Engineer: A loop aspartate, with a glutamate beside it, marks this site on an AMP-binding enzyme C-terminal domain-containing protein from Pseudomonadota.

The target is: MFIPKVELAIDEIDGILESAVIGIPDQDFGEAVAALIVYEKNECTPEVEQILKLLREKISNFKVPKQIVAIDELPRNTMGKVQKNILRDSFAMLNSKSS

The starting antibody Fv is: VH: EVKLHQSGAELVNPGASVKISCKAPGYQYPFLIIEWVKQRPGHGLEWIGEILLEVGGTNYNEKFKDKATFTADTSSNTAYMQLSSLTSDDSAVYYCAKPSFLYWGQGTTVTVSS VL: DIELTQSPSSMYASLGERVTITCKASQDVGNRVNWFQQKPGKSPKTLIYHASRLMDGVPSRFSGSGSGQDYSLIISSLEFEDMGIYYCLQRQIKPYTFGGGTKLELK

Co-folded model of the target and the binder:
Amino acid sequence: MFIPKVELAIDEIDGILESAVIGIPDQDFGEAVAALIVYEKNECTPEVEQILKLLREKISNFKVPKQIVAIDELPRNTMGKVQKNILRDSFAMLNSKSS
Amino acid sequence: EVKLHQSGAELVNPGASVKISCKAPGYQYPFLIIEWVKQRPGHGLEWIGEILLEVGGTNYNEKFKDKATFTADTSSNTAYMQLSSLTSDDSAVYYCAKPSFLYWGQGTTVTVSS
Amino acid sequence: DIELTQSPSSMYASLGERVTITCKASQDVGNRVNWFQQKPGKSPKTLIYHASRLMDGVPSRFSGSGSGQDYSLIISSLEFEDMGIYYCLQRQIKPYTFGGGTKLELK
């Protein structure tokens, strides 16, 4: 499973506090990979294109997220796990607001 | 620095309800989560629950699920907490906070008369 | 529910002194621990997030450390403005819970 490796690669980038990688619908491939990121409060915030560039250097191209969206906080369940179903269900709204 | 603005102090009768507002102007990113906290002398701080403004989801501390009701107005970036069937145990300072408890509102004192 | 036990519950310290406040969780909370200060009649002010990350505008004499169940807030050289009550908070497992507080007073 490559999603945790992608999340770890994103999390190592300066200025990123945490991330979640999800599958989203894609017209060409049926499903694509997207990332939701939370920036550090005290760091210079890297632009999405800079993040993509760094990821292309570290992971295989097909694993690089097609879209990256910044959000304030990752939603979590009672056990502290990220609620990716909420992120997937709201992705279109989150993506449109980040631009 | 982000500032949360809460509604003013409330003096209320037992059995009544009160609605507290929390306005979060100027946040930069979507997916805002507002946390609600109760503070009483001798009882410390207690998490009441949270609301995910843009998607409307709520999570309540089981202790408060029959006491507190969260709503929001996303057009004004305002979260609301309604407290029902008030008793003297509900007399407290109530705070909102966001995100991840990094920023706190100024607090709203609720006093339930005896 | 996760219990957070703060130590000490109160203390006296002199200006310039190194102060250490501890927070012990009843189980692993994955570094999702915040520290905040509260002065009488005022709202909380967050100092540290994610166990060790310093909030913007918080003096560098404040630091946080720890992992798993054991966390510390450190003030390297106490100043007069540092008087108040300090709390830890875990936000790993719901319901989120708070320590009982540590009252810091000038000796």

Analyst: Every structure and binding verdict here is computed, not measured. Numbering runs sequentially along each chain. HC and LC mark the antibody's heavy and light chains, and unprefixed residues, like that acidic pair, D72 and E73, are the target's. Each trial is compared with the template, the best design so far.

Engineer: After HC L32->H/HC S100->D/LC M55->T, does binding go down?

Analyst: Yes, predicted binding falls steeply, and no reliable pose emerges. In the template, the backbone of HC S100 in CDR-H3 hydrogen-bonds to E73, HC L32 grazes D72, and LC M55 has no lasting contact. An aspartate beside E73 plausibly brings repulsion, though the trial doesn't isolate it.

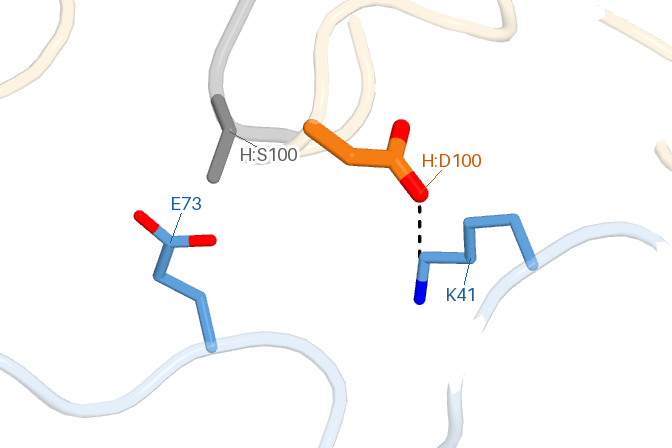
HC S100->D near K41 and E73, with the old side chain gray, the new one orange and target residues blue. Dashes in these pictures mark polar contacts in a single prediction; the discussion ignores those that don't recur across predictions.

Engineer: Is LC K94->M an improvement?

Analyst: No, predicted binding is neither better nor worse, so the template stays. This CDR-L3 lysine hydrogen-bonds to the R76 backbone. Methionine gives that up but still rests against T78 and keeps the backbone-to-backbone bond with it, suggesting the charged tip is dispensable.

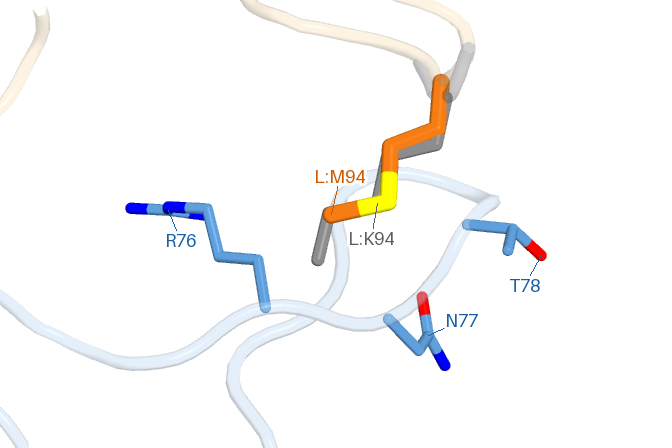
LC K94->M beside R76, N77 and T78.

Engineer: Which way does HC L52->N/HC E54->Y/HC S100->A shift affinity?

Analyst: Downward; predicted affinity drops sharply. In the template's CDR-H2, HC L52 brushes I86 and HC E54 brushes M93 and K97. Alanine could in principle keep HC S100's backbone bond to E73, but the variant can't be placed with confidence, so the cause remains open.

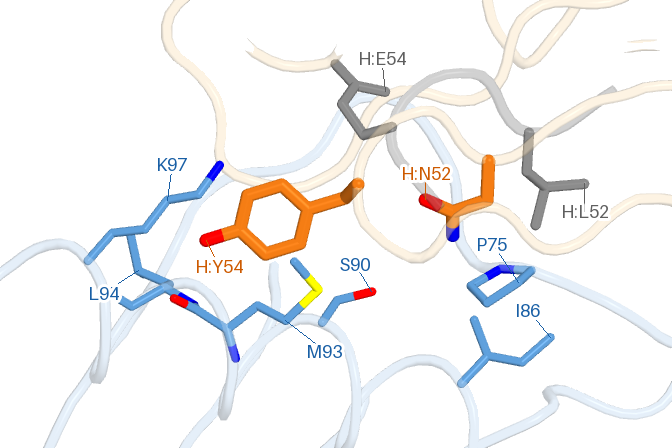
HC E54->Y/HC L52->N amid P75, I86, S90, M93, L94 and K97.

Engineer: Is HC L102->A likely to make the binder stickier?

Analyst: No, it's predicted to be less sticky, and its pose is uncertain. This CDR-H3 leucine lies against K41, whose long side chain offers a hydrocarbon surface. Trimming it to alanine probably removes useful bulk beside that target loop.

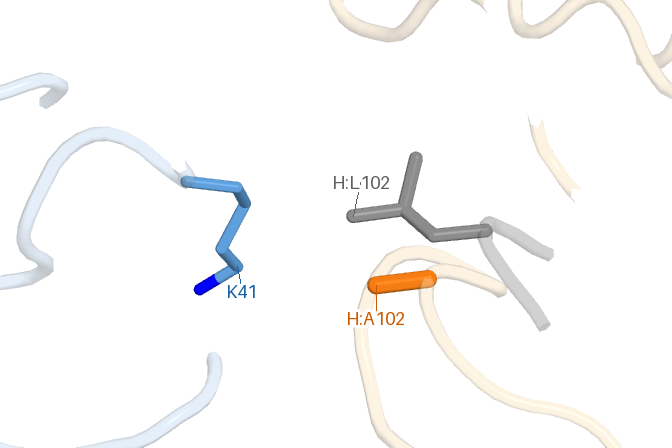
HC L102->A next to K41.

Engineer: How does HC E54->L/HC P99->R/LC R53->K compare with the template?

Analyst: It probably matches the template, and isn't kept. HC L54 settles against S90 and L94. HC R99 trades proline's E73 contact for one with D72, plus hydrogen bonds to N42 and the Y39 backbone. LC K53 preserves the E40 salt bridge and reaches L17. However, HC L102 leaves K41, LC H50 leaves L17, and LC Y49 loses its E40 hydrogen bond, so gains and losses may cancel.

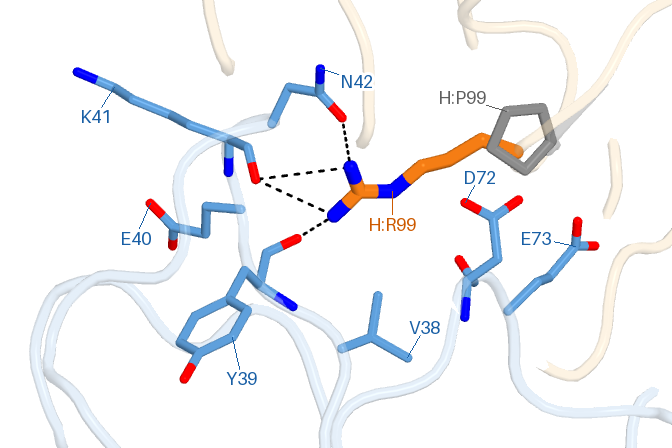
HC P99->R with the V38 to N42 stretch, D72 and E73.

Engineer: Is HC Y29->H/HC F31->W/LC R32->K likely to hurt the interaction?

Analyst: Yes, it's predicted to hurt badly, leaving no dependable pose. In the template's CDR-H1, HC Y29 covers Y39 and A70 through D72, while HC F31 nestles among I71, P75, I86 and L94. LC R32 forms a salt bridge with E18. Tryptophan may crowd that hydrophobic patch, or histidine may be too polar, but the effects can't be separated.

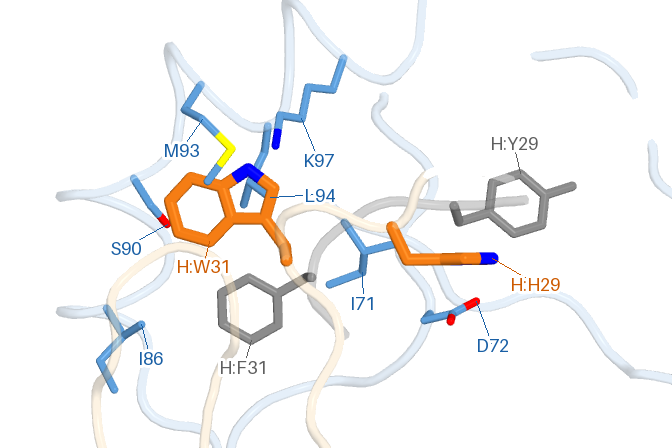
HC F31->W/HC Y29->H laid onto the template's pose, near I71, D72, I86, M93 and L94.

Engineer: After HC I33->Q/HC P99->S/LC I93->F, does binding go down?

Analyst: No, predicted binding goes up instead, and this becomes the template. HC P99 only leans on E73, whereas serine hydrogen-bonds to D72 and, through its backbone, to D72 and E73. Its hydroxyl and backbone NH, both absent from proline, should suit an acidic loop. HC Q33 keeps isoleucine's E73 contact, and LC F93 firms up a faint touch on M79. Any of them may contribute, despite losses that include HC P30's backbone bond with D72.

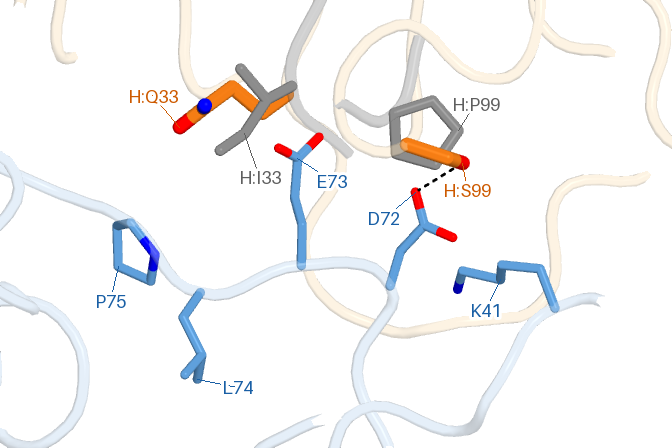
HC P99->S/HC I33->Q with K41, D72, E73, L74 and P75.

Engineer: Does HC L32->P improve binding?

Analyst: Yes, a large predicted improvement, and it's carried forward. Leucine has no stable target contact here, and proline only skims D72, so direct contact explains little. Elsewhere, HC F31 gains S90 and M93 and HC L52 gains I86, while contacts such as HC Y27 with D72 lapse. Proline restricts the backbone, and may hold CDR-H1 in a shape that fits the target helix.

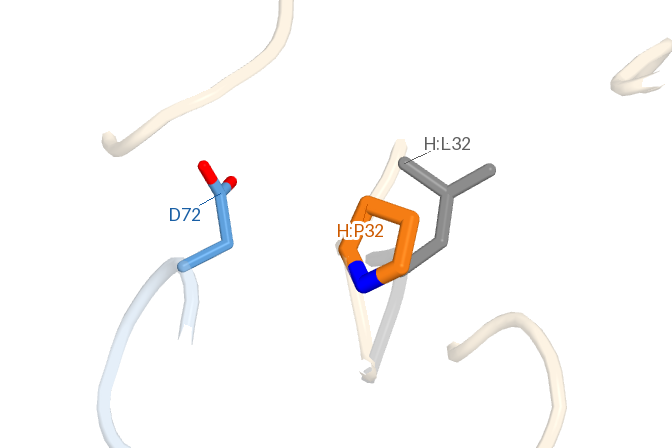
HC L32->P beside D72.

Engineer: Predict the direction in which HC Y29->L/HC L102->R/LC K94->M shifts affinity.

Analyst: Upward; affinity is expected to rise, making this the template. HC L29 keeps tyrosine's hold on A70 through D72 and exchanges Y39 for C44. HC R102 replaces packing against K41 with a hydrogen bond to the E40 backbone. LC M94 drops the R76 bond, keeps T78 and adds N77. HC Q33 also bonds to the L74 backbone and HC Y103 to N42. The methionine alone is neutral on the starting design, which hints that the HC changes matter more.

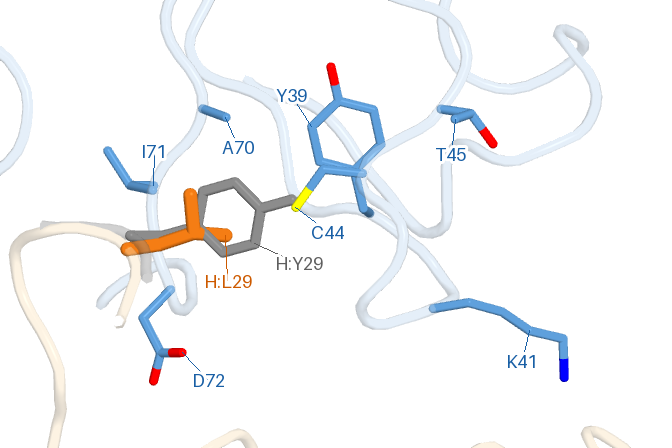
HC Y29->L among Y39, C44, A70, I71 and D72.

Engineer: Would LC Y49->W make the binder stickier?

Analyst: No, it's modelled as far less sticky. This framework tyrosine sits against L17 and hydrogen-bonds to the E40 backbone. Tryptophan touches both but loses the bond, and CDR-H1 loses contacts with I71, D72 and L94. The larger ring may nudge the whole antibody out of register.

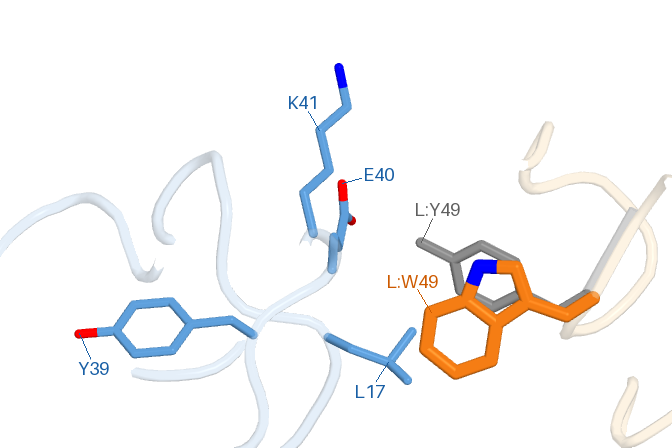
LC Y49->W near L17, Y39, E40 and K41.

Engineer: Evaluate HC L52->F against the template.

Analyst: It probably underperforms by a wide margin. Leucine meets I86, whereas phenylalanine lands on P75. HC V55 also loses M93, and LC Q92 its bond to the M79 backbone. Both side chains are hydrophobic, so shape seems to be the issue.

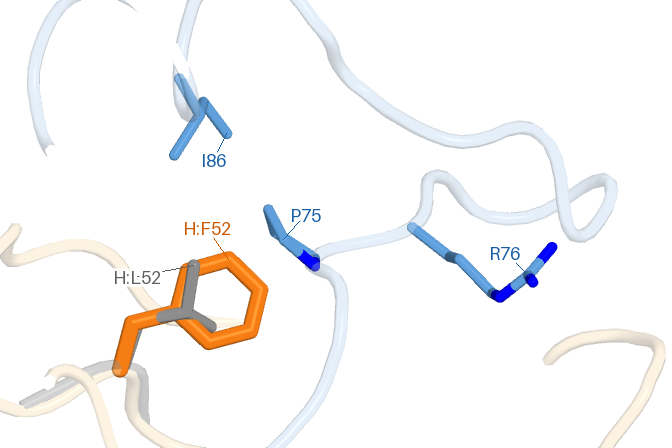
HC L52->F with P75, R76 and I86.

Engineer: Would HC L29->P/HC L52->F/HC G57->V hurt the interaction?

Analyst: Yes, the predicted damage is severe, with no trustworthy pose. HC L52->F is already costly alone and may suffice. Proline could also disturb HC L29's fit against C44 and A70 through D72. HC G57 has no regular contact to lose.

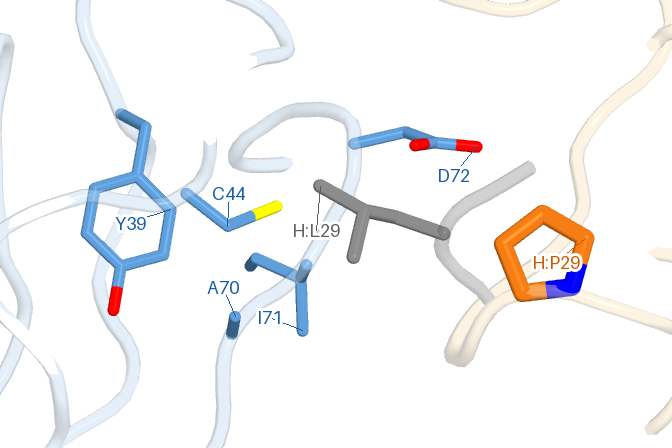
HC L29->P near Y39, C44, A70, I71 and D72.

Engineer: Does binding fall after HC P30->I/HC F31->K/HC S99->K?

Analyst: Yes, computed binding falls a long way, and the pose moves. HC P30 contacts I71 and L94, but isoleucine takes over the surface HC L29 occupies in the template. HC K31 gives up phenylalanine's contacts with I71, S90, M93 and L94, and scarcely reaches D72. HC K99 bonds to D72 and the Y39 backbone, but no longer to E73. A charge at the hydrophobic patch is a plausible culprit.

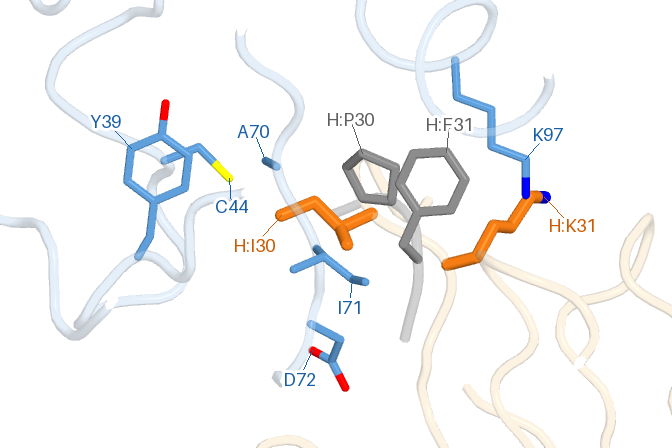
HC P30->I/HC F31->K, with the old binder laid onto the new pose, near C44, A70, I71 and D72.

Engineer: Is HC L29->P/HC E54->G/HC V55->L an improvement?

Analyst: No, a large predicted regression, with a displaced pose. HC P29 loses C44, and HC G54, like the glutamate, makes only glancing contact. HC V55 fits against I86, D89 and M93, whereas leucine moves to P75, L87, S90 and L94. HC P30 loses I71, L94 and its backbone bond with D72, and new contacts elsewhere apparently don't compensate.

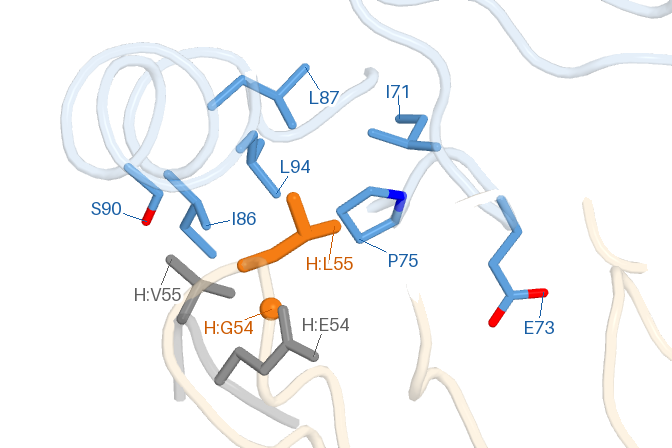
HC V55->L/HC E54->G amid P75, I86, L87, S90 and L94.

Engineer: Where does HC L29->N/HC Q33->R/HC E54->G take affinity?

Analyst: Far downward in the prediction, with no convincing pose to explain it. Asparagine puts a polar group where leucine meets C44, A70 and I71. Arginine might complement E73, yet could be too long to keep glutamine's bond to the L74 backbone. HC E54 has only a light touch on M93 at stake.

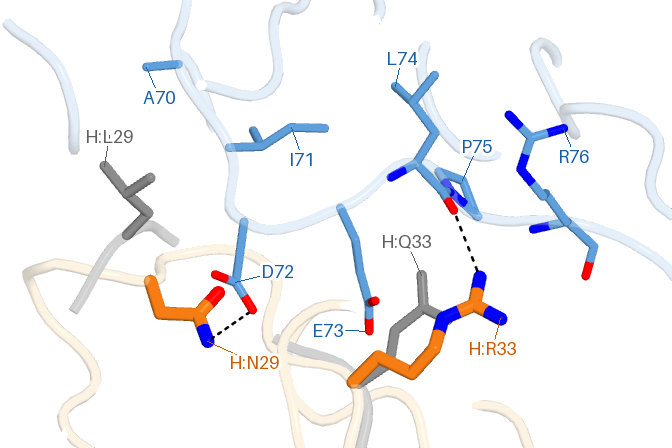
HC Q33->R/HC L29->N along the A70 to R76 stretch.

Engineer: Is HC V55->L/HC S99->G/HC R102->A likely to be stickier?

Analyst: No, it's expected to be much less sticky. HC L55 keeps M93 but swaps I86 and D89 for S90. HC G99 retains the backbone bond to E73 but has no hydroxyl for D72. HC A102 touches K41 instead of bonding to the E40 backbone, and HC Y103 loses its N42 bond. These losses probably outweigh LC Y49's added bonds to E40 and K41.

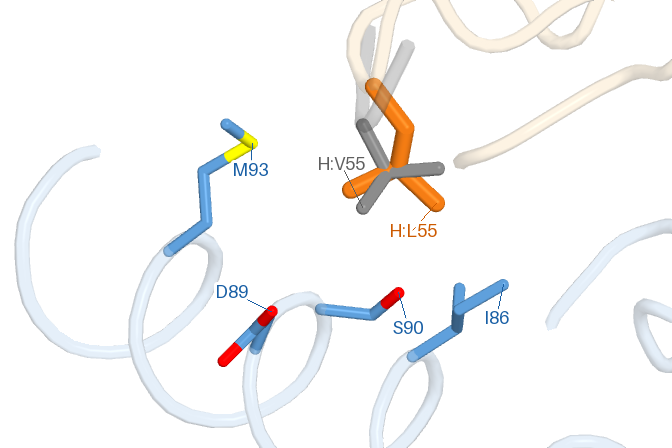
HC V55->L against I86, D89, S90 and M93.

Engineer: Which design comes out best overall?

Analyst: The one carrying HC Y29->L/HC L32->P/HC I33->Q/HC P99->S/HC L102->R/LC I93->F/LC K94->M. It's predicted to bind far better than the start, with a confidently modelled interface.

Its sequence is: VH: EVKLHQSGAELVNPGASVKISCKAPGYQLPFPQIEWVKQRPGHGLEWIGEILLEVGGTNYNEKFKDKATFTADTSSNTAYMQLSSLTSDDSAVYYCAKSSFRYWGQGTTVTVSS VL: DIELTQSPSSMYASLGERVTITCKASQDVGNRVNWFQQKPGKSPKTLIYHASRLMDGVPSRFSGSGSGQDYSLIISSLEFEDMGIYYCLQRQFMPYTFGGGTKLELK

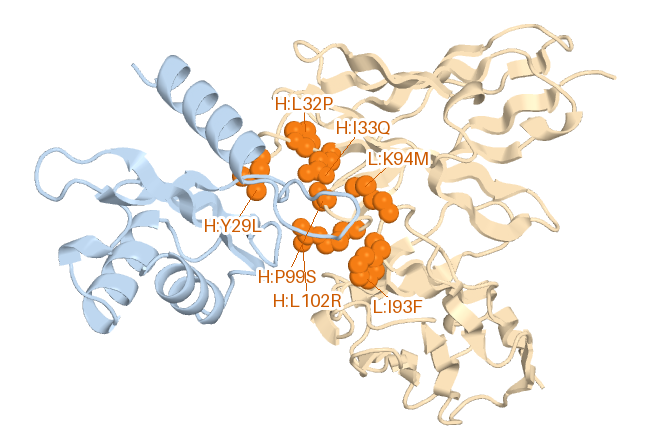
The whole final complex, with the target pale blue, the binder pale orange and side chains that differ from the start as orange spheres.

Engineer: What does this target want from a binder?

Analyst: The predictions favor hydrogen-bond donors around D72 and E73, supplied by HC Q33, HC S99 and HC S100, with HC K98 forming a salt bridge to D72. From A70 and I71 across to the helix bearing I86, M93 and L94, they favor closely fitted hydrophobic residues: HC L29, HC P30, HC F31, HC L52 and HC V55. HC P32 is the clearest single gain, probably through loop shape. Around E40, they favor HC R102 and LC Y49 bonding to the backbone and LC R53 pairing with the charge, while LC F93 covers M79.

They argue against larger rings at HC L52 or LC Y49, and against alanine at HC position 102. Less certainly, since those changes come in groups, they disfavor an acid beside E73, polar or charged residues at HC positions 29 and 31, proline at HC position 29, and leucine at HC position 55.